Mutating a nanobody against a DUF6966 protein

The target is a DUF6966 domain-containing protein from Xanthomonadaceae, possibly just one domain of it: MESMRELEEVLRRLVTLLSDPEAKQWRKRVEKYVGQIASGNVSGTSDFLAMYQGGMGSFLDLQGSSVDSHQELSSLRDRAYNLAREVVK

The starting nanobody, numbered sequentially rather than by an antibody scheme, is: QVQLQESGGGLVQAGGSLRLSCAASGNTSGIFFMGWYRQAPGKERELVAGIFSSGSTLYADSVKGRFTISRDNAKNTVYLQMNSLKPEDTAVYYCAVETARRGGGYTYKTYWGQGTQVTVSS

Predicted complex (target, then binder):
Amino acid sequence: MESMRELEEVLRRLVTLLSDPEAKQWRKRVEKYVGQIASGNVSGTSDFLAMYQGGMGSFLDLQGSSVDSHQELSSLRDRAYNLAREVVK
Amino acid sequence: QVQLQESGGGLVQAGGSLRLSCAASGNTSGIFFMGWYRQAPGKERELVAGIFSSGSTLYADSVKGRFTISRDNAKNTVYLQMNSLKPEDTAVYYCAVETARRGGGYTYKTYWGQGTQVTVSS
Repeated sequence: MESMRELEEVLRRLVTLLSDPEAKQWRKRVEKYVGQIASGNVSGTSDFLAMYQGGMGSFLDLQGSSVDSHQELSSLRDRAYNLAREVVK
Repeated sequence: QVQLQESGGGLVQAGGSLRLSCAASGNTSGIFFMGWYRQAPGKERELVAGIFSSGSTLYADSVKGRFTISRDNAKNTVYLQMNSLKPEDTAVYYCAVETARRGGGYTYKTYWGQGTQVTVSS
């Protein structure tokens, strides 16, 4: 599926942006989901989307260290969210 | 839904100042980031300043020391004070907010203003 291929690409790029130690738990969860998507398995989508619950210390609380990295982080989080919702429809 | 109303743009001479405002209304409880982007003709939209729910701020190198972002949480309004303006700052400036809420699943969305023109004459 085109949506699955794009989701994998977006998730792999997102992993590279989650390189800081404070992002480790989130990077591990994204890496798990990438592996599932790469094998054509969407069963982990609900767990991935649960990362988007806000609050202190949440996935959404992560900040890029520069405007460029934050702009890319924001764009990738948005795109991954929408694609993940599409692949389970 | 979140509605954004931008104001404060206009024409100003180089070296001058402008203050942009962006008021968020509607269902604002999930906002965790508010920012100002700009887009000059033929260029990609770029983040120039942002403020997180924690109060932490980011600035593009090209505007550090000249632009200041601030927020009034009671009004859900973000401001961009732009000092020492240069012709290179000429662009359409967009307010953006990122929201996340739980409701029948998790809801994540970015809302954009319609943009306000800033023109800096030399």

Every structure and every change in binding here is a prediction, not a measurement.

With the starting nanobody as the baseline, Tyr106→Phe/Tyr108→Arg is expected to hurt. Both positions are in the binder's CDR3 loop. Tyr106 lies against the target's Ala50 and Gln53, hydrogen-bonding to Gln53, while Tyr108 nestles among the target's Tyr52, Leu60, Asp78 and Tyr81. Both also link to Tyr81 through backbone hydrogen bonds. Phe removes a hydroxyl, and Arg brings charge to a largely hydrophobic patch. The variant cannot be placed reliably on the target, so its contacts are unknown.

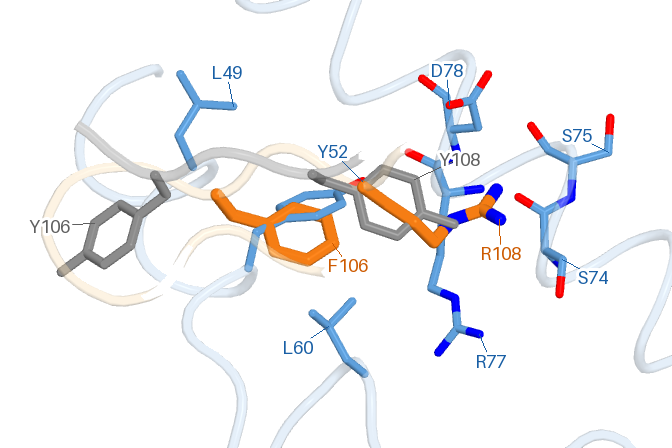
Tyr106→Phe/Tyr108→Arg overlaid on the baseline pose near target Tyr52, Leu60 and Asp78, with old side chains gray, new ones orange and target residues blue. In every panel, a dashed line is a polar contact in that particular model; the description keeps to bonds found in a majority of the models.

Phe33→Leu/Tyr108→Thr is also expected to hurt. The binder's Phe33, in CDR1, rests against His70 on a target helix. Leu keeps the hydrophobicity but loses the flat ring, and Thr is probably too short to span the patch Tyr108 covers. No dependable pose emerges to show which loss matters more.

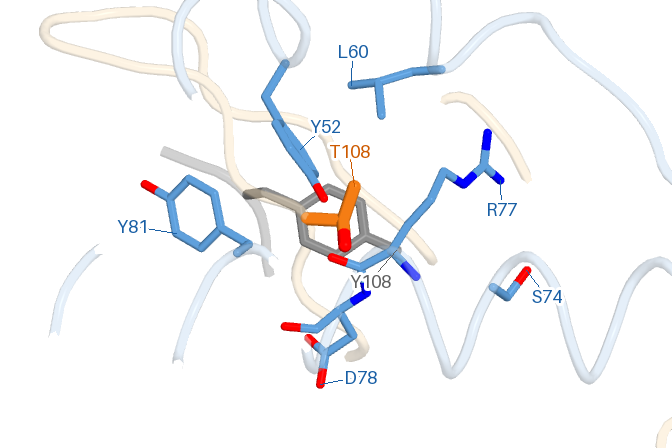
Tyr108→Thr overlaid on the baseline pose, with target Tyr52, Leu60, Asp78 and Tyr81.

Leu58→Glu/Tyr106→Phe is expected to hurt badly. The binder's Leu58, in CDR2, also leans on the target's His70. Glu puts a charge where a nonpolar contact was, and shielding a carboxylate from water can be costly. That is a plausible cause, but the pose is uncertain and Tyr106 loses its hydroxyl at the same time.

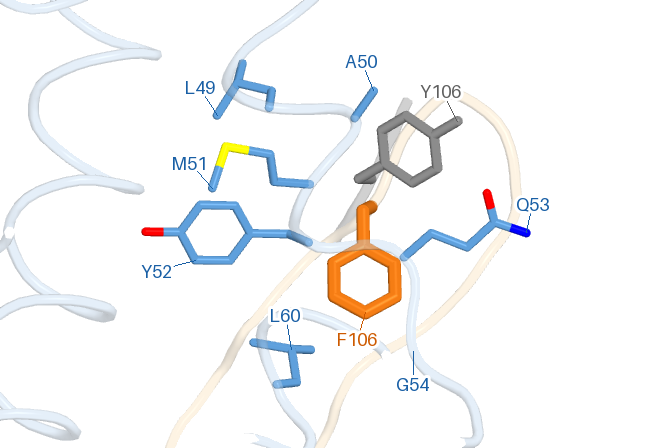
Tyr106→Phe overlaid on the baseline pose, with target Ala50, Tyr52 and Gln53.

The next variant, Phe32→Thr/Tyr108→Ile, is expected to hurt. The binder's Phe32, in CDR1, shares the target's Leu60 with Tyr108, so both mutations take an aromatic ring away from the same hydrophobic side chain. The smaller, branched replacements probably cover it poorly, though the variant's placement is too doubtful to tell.

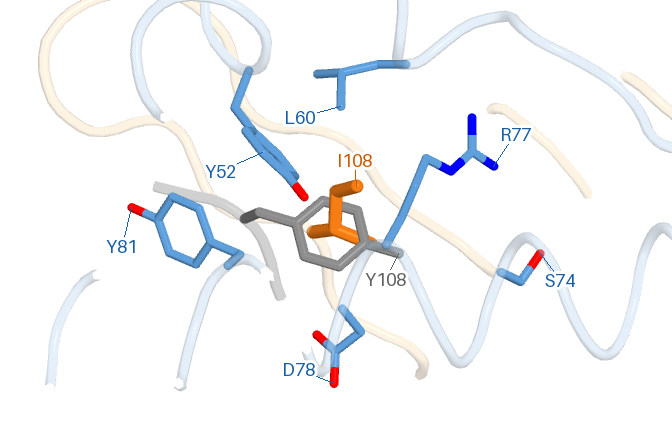
Tyr108→Ile with target Tyr52, Leu60, Asp78 and Tyr81.

Phe32→Pro/Tyr108→Leu is expected to hurt as well, and gives no trustworthy pose. Pro removes the ring beside the target's Leu60 and restricts the CDR1 backbone. Leu, like Ile, is hydrophobic but lacks tyrosine's broad face and polar tip, which hints that hydrophobicity alone is insufficient at binder position 108.

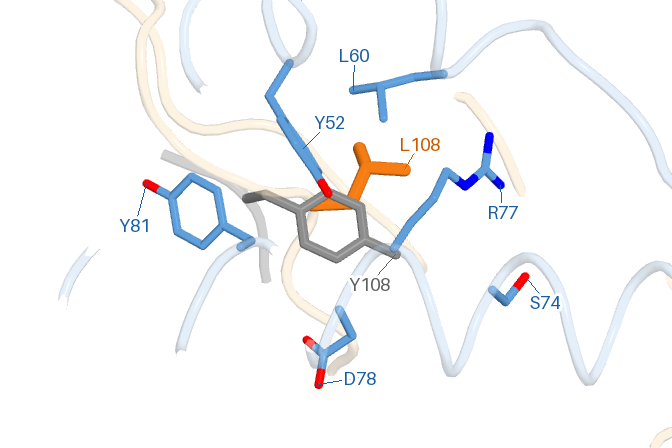
Tyr108→Leu overlaid on the baseline pose, with target Tyr52, Leu60, Asp78 and Tyr81.

With Ser54→Tyr/Tyr108→Gln, the mutations are expected to hurt severely. The binder's Ser54, in CDR2, only grazes Gln63 in a target loop, and a bulky Tyr may crowd that spot. Gln can form hydrogen bonds but offers little nonpolar surface to the target's Tyr52 and Leu60. Without a settled pose, the two effects cannot be separated.

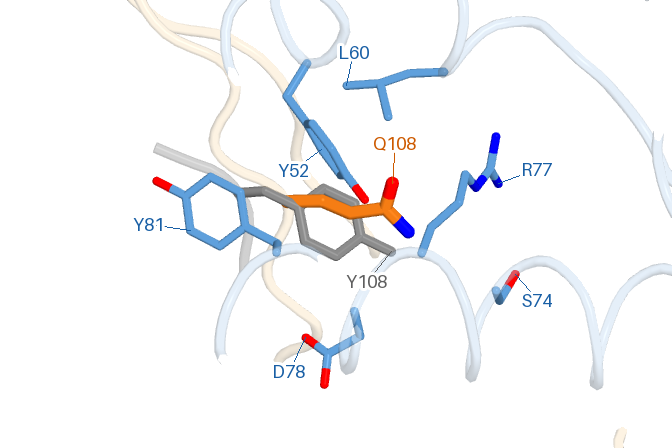
Tyr108→Gln overlaid on the baseline pose, with target Tyr52, Leu60, Asp78 and Tyr81.

Arg102→Tyr/Lys109→Tyr is expected to hurt. In the baseline's CDR3, Arg102 just brushes the target's Gln53 and Lys109 has no lasting contact. The variant trades two positive charges for rings and loses its well-defined placement. Such sparse starting contacts do not explain the result.

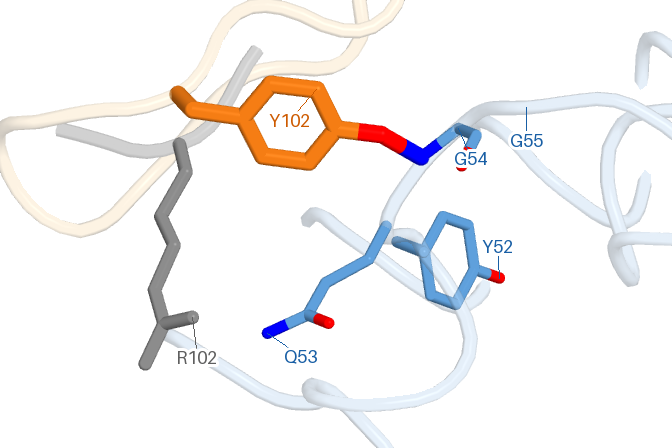
Arg102→Tyr with target Tyr52, Gln53, Gly54 and Gly55.

Ser56→Tyr/Glu98→Asn is expected to hurt greatly. The binder's Glu98, in CDR3, forms a salt bridge with the target's Arg77 and a hydrogen bond with Ser74. Asn is shorter and neutral, so it cannot keep the salt bridge. This seems the likelier problem, although the pose is unresolved and Ser56→Tyr adds bulk to CDR2 where it skims the target's Gln63.

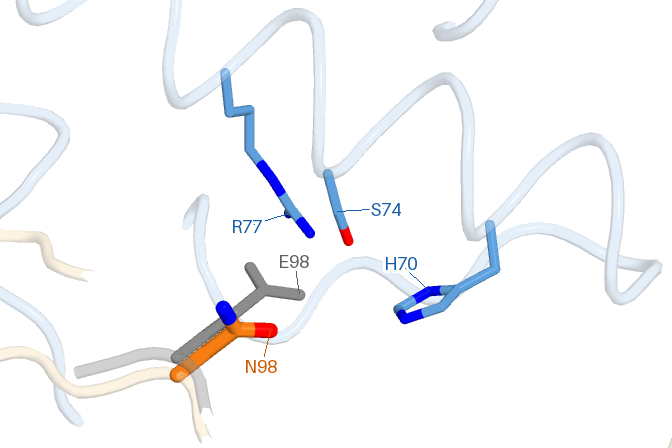
Glu98→Asn with target His70, Ser74 and Arg77.

Ala100→Arg/Tyr108→Ile is expected to hurt. The binder's small Ala100, in CDR3, sits against the target's Leu60, where a long, charged Arg would seem a poor fit. Ile again removes the neighboring ring, and no reliable placement is found to distinguish crowding from lost packing.

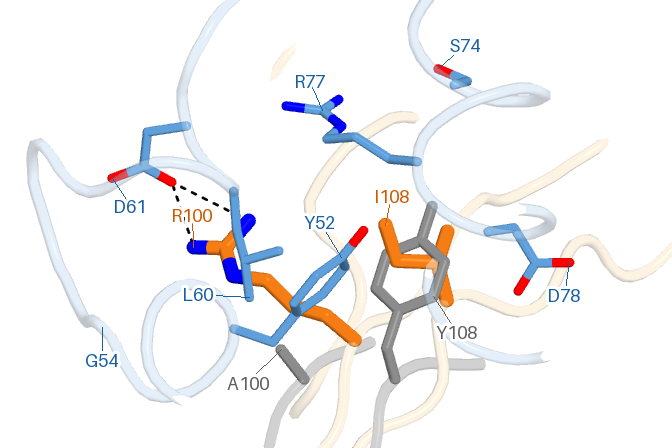
Ala100→Arg/Tyr108→Ile with target Tyr52, Leu60, Asp61 and Asp78.

Arg101→Thr/Gly105→Ser is expected to make little difference, so the baseline stays. Neither CDR3 position touches the target consistently, before or after. Small polar side chains here appear to be tolerated without adding anything.

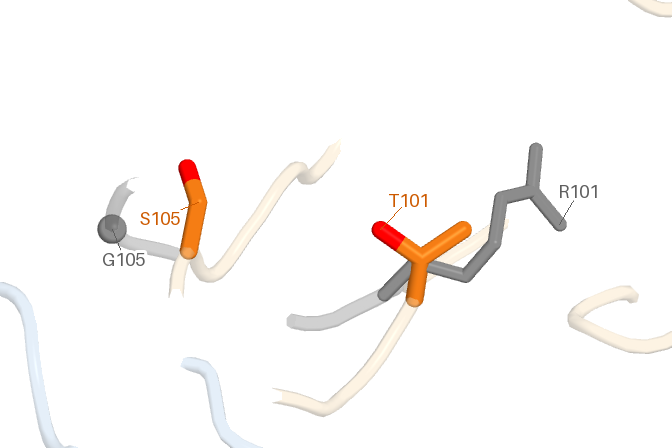
Arg101→Thr/Gly105→Ser, with no target residue near enough to draw.

Phe32→Leu/Ser56→Tyr is expected to hurt, and its pose is uncertain. Leu offers the target's Leu60 less surface than Phe does, while Tyr again enlarges the CDR2 residue near the target's Gln63. Even with the binder's Tyr108 and Glu98 intact, then, a pair of mutations can unsettle the complex.

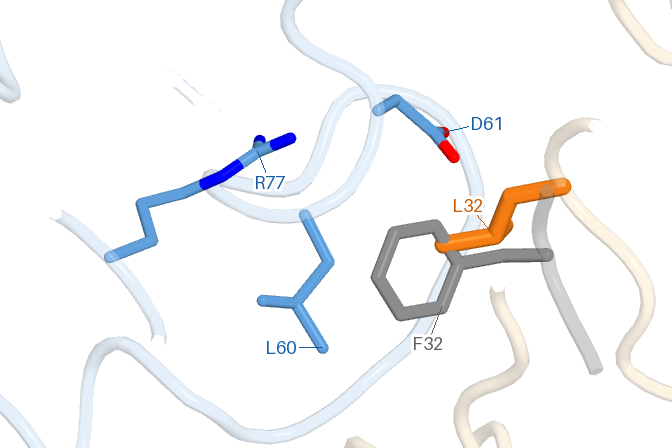
Phe32→Leu with target Leu60, Asp61 and Arg77.

Next comes Ser53→Asn/Tyr108→Thr, which is expected to hurt and cannot be positioned with confidence. The binder's Ser53, in CDR2, has no regular target contact to lose. Suspicion therefore falls on Thr108, too small to replace the ring among the target's Tyr52, Leu60 and Tyr81, though Asn53 could affect its own loop's shape.

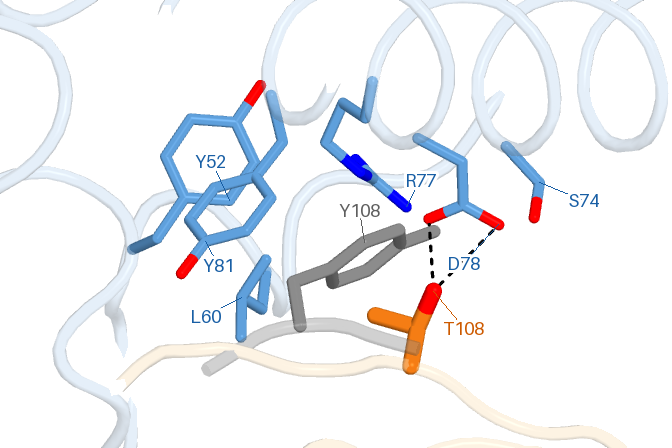
Tyr108→Thr with target Tyr52, Leu60, Asp78 and Tyr81.

Phe33→Thr/Tyr106→Phe is expected to leave binding about the same and is not carried forward. Thr33 loses the contact with the target's His70, and Phe106 gives up Ala50 and Gln53, only grazing Tyr81. Meanwhile, the binder's Ser53 and Ser56 gain hydrogen bonds to the target's Asp61 and Gln63, respectively, which may compensate. Because Phe106 is tolerated here, its partner mutations become the stronger suspects in the earlier variants containing it.

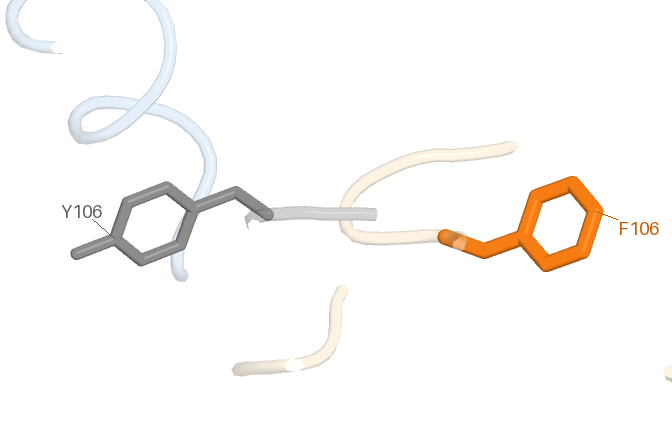
Tyr106→Phe with the baseline binder overlaid on the variant's pose and no target residue near enough to draw.

Leu58→Ser/Tyr108→Phe is expected to hurt. Ser shrinks the nonpolar contact with the target's His70, while Phe keeps the ring at position 108 but drops the hydroxyl. The pose is again doubtful. Since Leu58 changes too, this does not establish that the hydroxyl is needed.

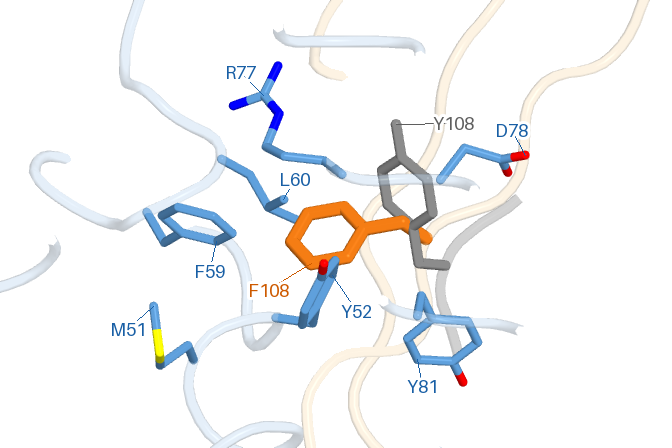
Tyr108→Phe overlaid on the baseline pose, with target Tyr52, Leu60, Asp78 and Tyr81.

Arg101→Gly/Gly105→Pro is expected to help greatly and becomes the new baseline. Neither position held a steady contact before. Now Gly101 makes a backbone-to-backbone hydrogen bond with Gly54 in a target loop, and Pro105 lightly touches Gln53. The binder's Tyr106 loses its packing and hydrogen bond with Gln53 and meets the target's Arg85 instead. Gly permits unusual backbone angles while Pro restricts them, so together they may favor a better-fitting CDR3 shape, something Thr and Ser apparently did not do.

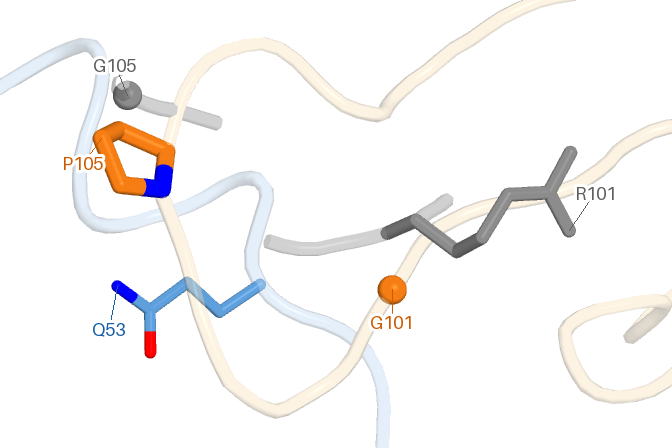
Arg101→Gly/Gly105→Pro with target Gln53.

Against this baseline, Phe33→Thr/Pro105→Phe is expected to hurt. Thr33 again loses the target's His70, Phe105 reaches Ala50, and the bond from the binder's Gly101 to the target's Gly54 disappears. Hydrogen bonds gained from binder Ser56 to target Gln63, and through the backbone between binder Tyr108 and target Tyr81, seem not to compensate. Thr33 was tolerated in another pairing, so losing proline's constraint is a plausible but unproven cause.

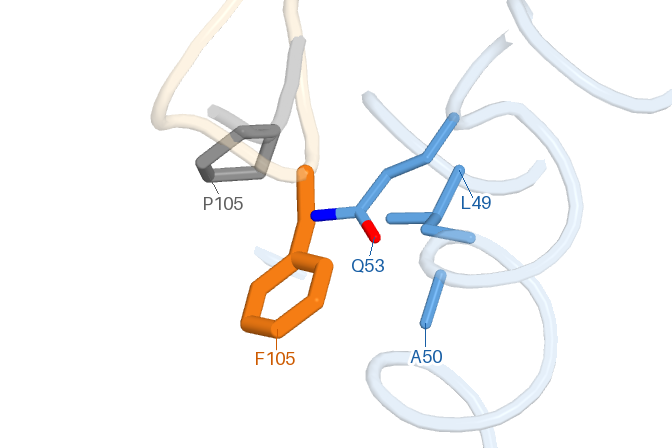
Pro105→Phe with target Leu49, Ala50 and Gln53.

Lys109→Gly/Thr110→Ile is expected to help, and this variant takes over as the baseline. In CDR3, Thr110 scarcely reached the target's Asp78, whereas the larger Ile sits against it. Position 109 remains out of contact, though Gly may let the loop adjust. The binder's Leu58 gains contact with the target's Ser65, and Glu98 adds a hydrogen bond to His70. The Gly101 bond to the target's Gly54 is lost, suggesting it is dispensable.

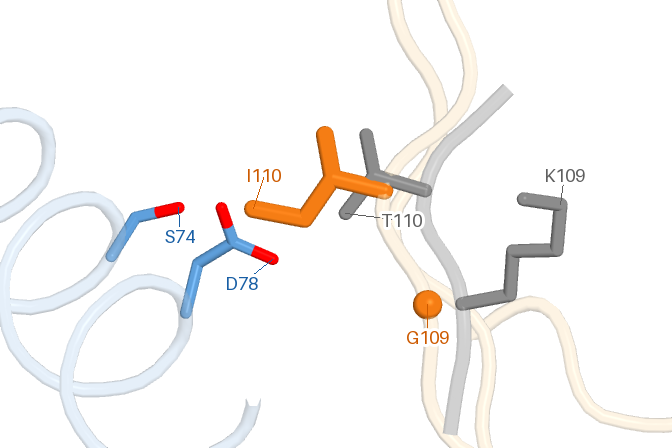
Lys109→Gly/Thr110→Ile with target Ser74 and Asp78.

Leu58→Asp/Glu98→Leu is expected to hurt badly, leaving no credible pose. The baseline's Leu58 lies across the target's Ser65, Ser66, Val67 and His70, and its Glu98 bonds to His70, Ser74 and Arg77. The variant reverses the chemistry at both sites, putting a charge where a hydrophobic residue fitted and a hydrocarbon where a carboxylate paired with arginine.

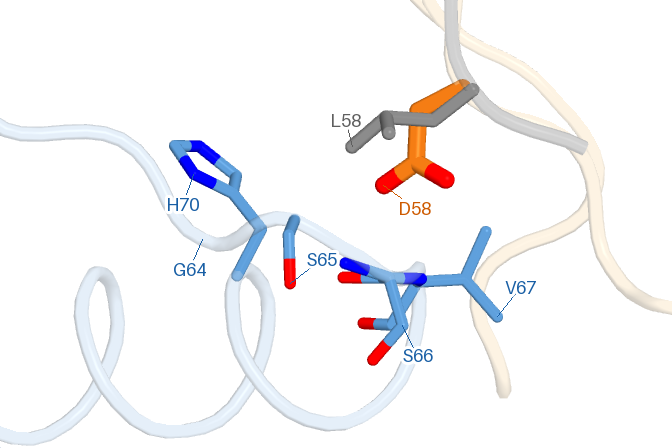
Leu58→Asp overlaid on the baseline pose, with target Ser65, Ser66, Val67 and His70.

Phe52→Leu/Ile110→Tyr is expected to hurt. The binder's Phe52, in CDR2, touches the target's Gln63 and His70, but Leu keeps only Gln63. Tyr110 reaches the target's Ser74 as well as Asp78, and the bond from Gly101 to Gly54 returns, yet Glu98 loses its hydrogen bond to His70. The weaker hold on His70 may outweigh those gains.

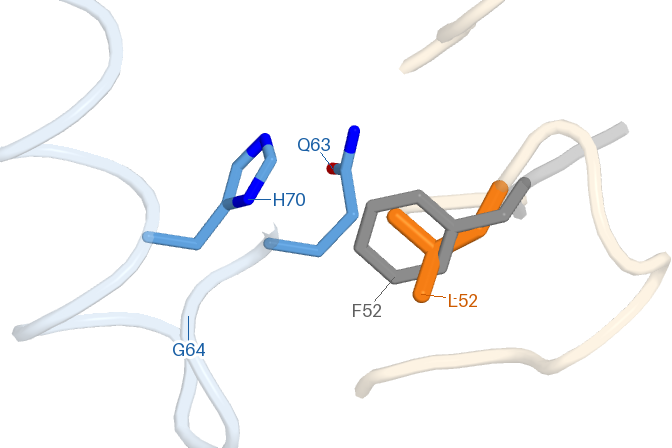
Phe52→Leu with target Gln63, Gly64 and His70.

The best design overall carries Arg101→Gly/Gly105→Pro/Lys109→Gly/Thr110→Ile. It is predicted to bind far better than the start, with moderate confidence in the modelled interface.

Its sequence is: QVQLQESGGGLVQAGGSLRLSCAASGNTSGIFFMGWYRQAPGKERELVAGIFSSGSTLYADSVKGRFTISRDNAKNTVYLQMNSLKPEDTAVYYCAVETAGRGGPYTYGIYWGQGTQVTVSS

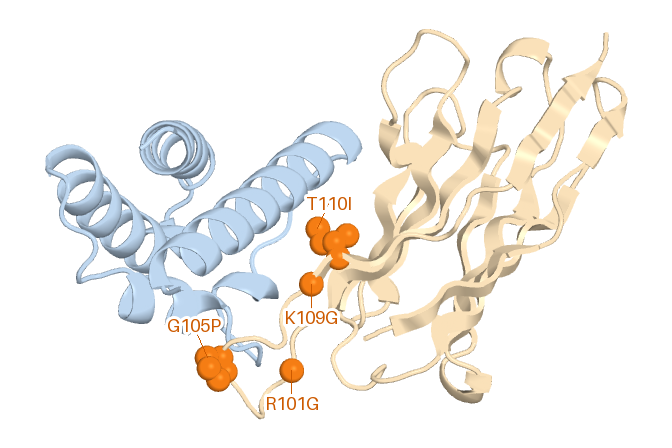
The whole final complex, with the target pale blue, the binder pale orange and side chains that differ from the start as orange spheres.

The predictions favor a binder that covers the target's helical surface with aromatic and hydrophobic side chains around a well-placed acid. Binder Tyr108 fills the patch formed by target Tyr52, Leu60, Asp78 and Tyr81, with Phe32 also covering Leu60. Binder Glu98 supplies the carboxylate for target Arg77, Ser74 and His70. The rings of binder Phe52 and Phe33 and the hydrophobic Leu58 surround His70, although Phe33 appears more negotiable. In the framework, never varied here, Tyr37, Leu47 and a backbone hydrogen bond with Arg45 engage target Gln71, and Leu47 also meets Val67.

In CDR3, the predictions favor Gly101 with Pro105, and Gly109 with Ile110 against target Asp78, while the ring of Tyr106 lies against target Leu49 and Arg85. They disfavor replacing Tyr108, shrinking Phe32 or Phe52, making position 58 polar or acidic, removing the charge at 98, and adding bulk at 54, 56 or 100. Because every mutation came with a partner, these preferences are inferred from pairs, and none isolates a single residue.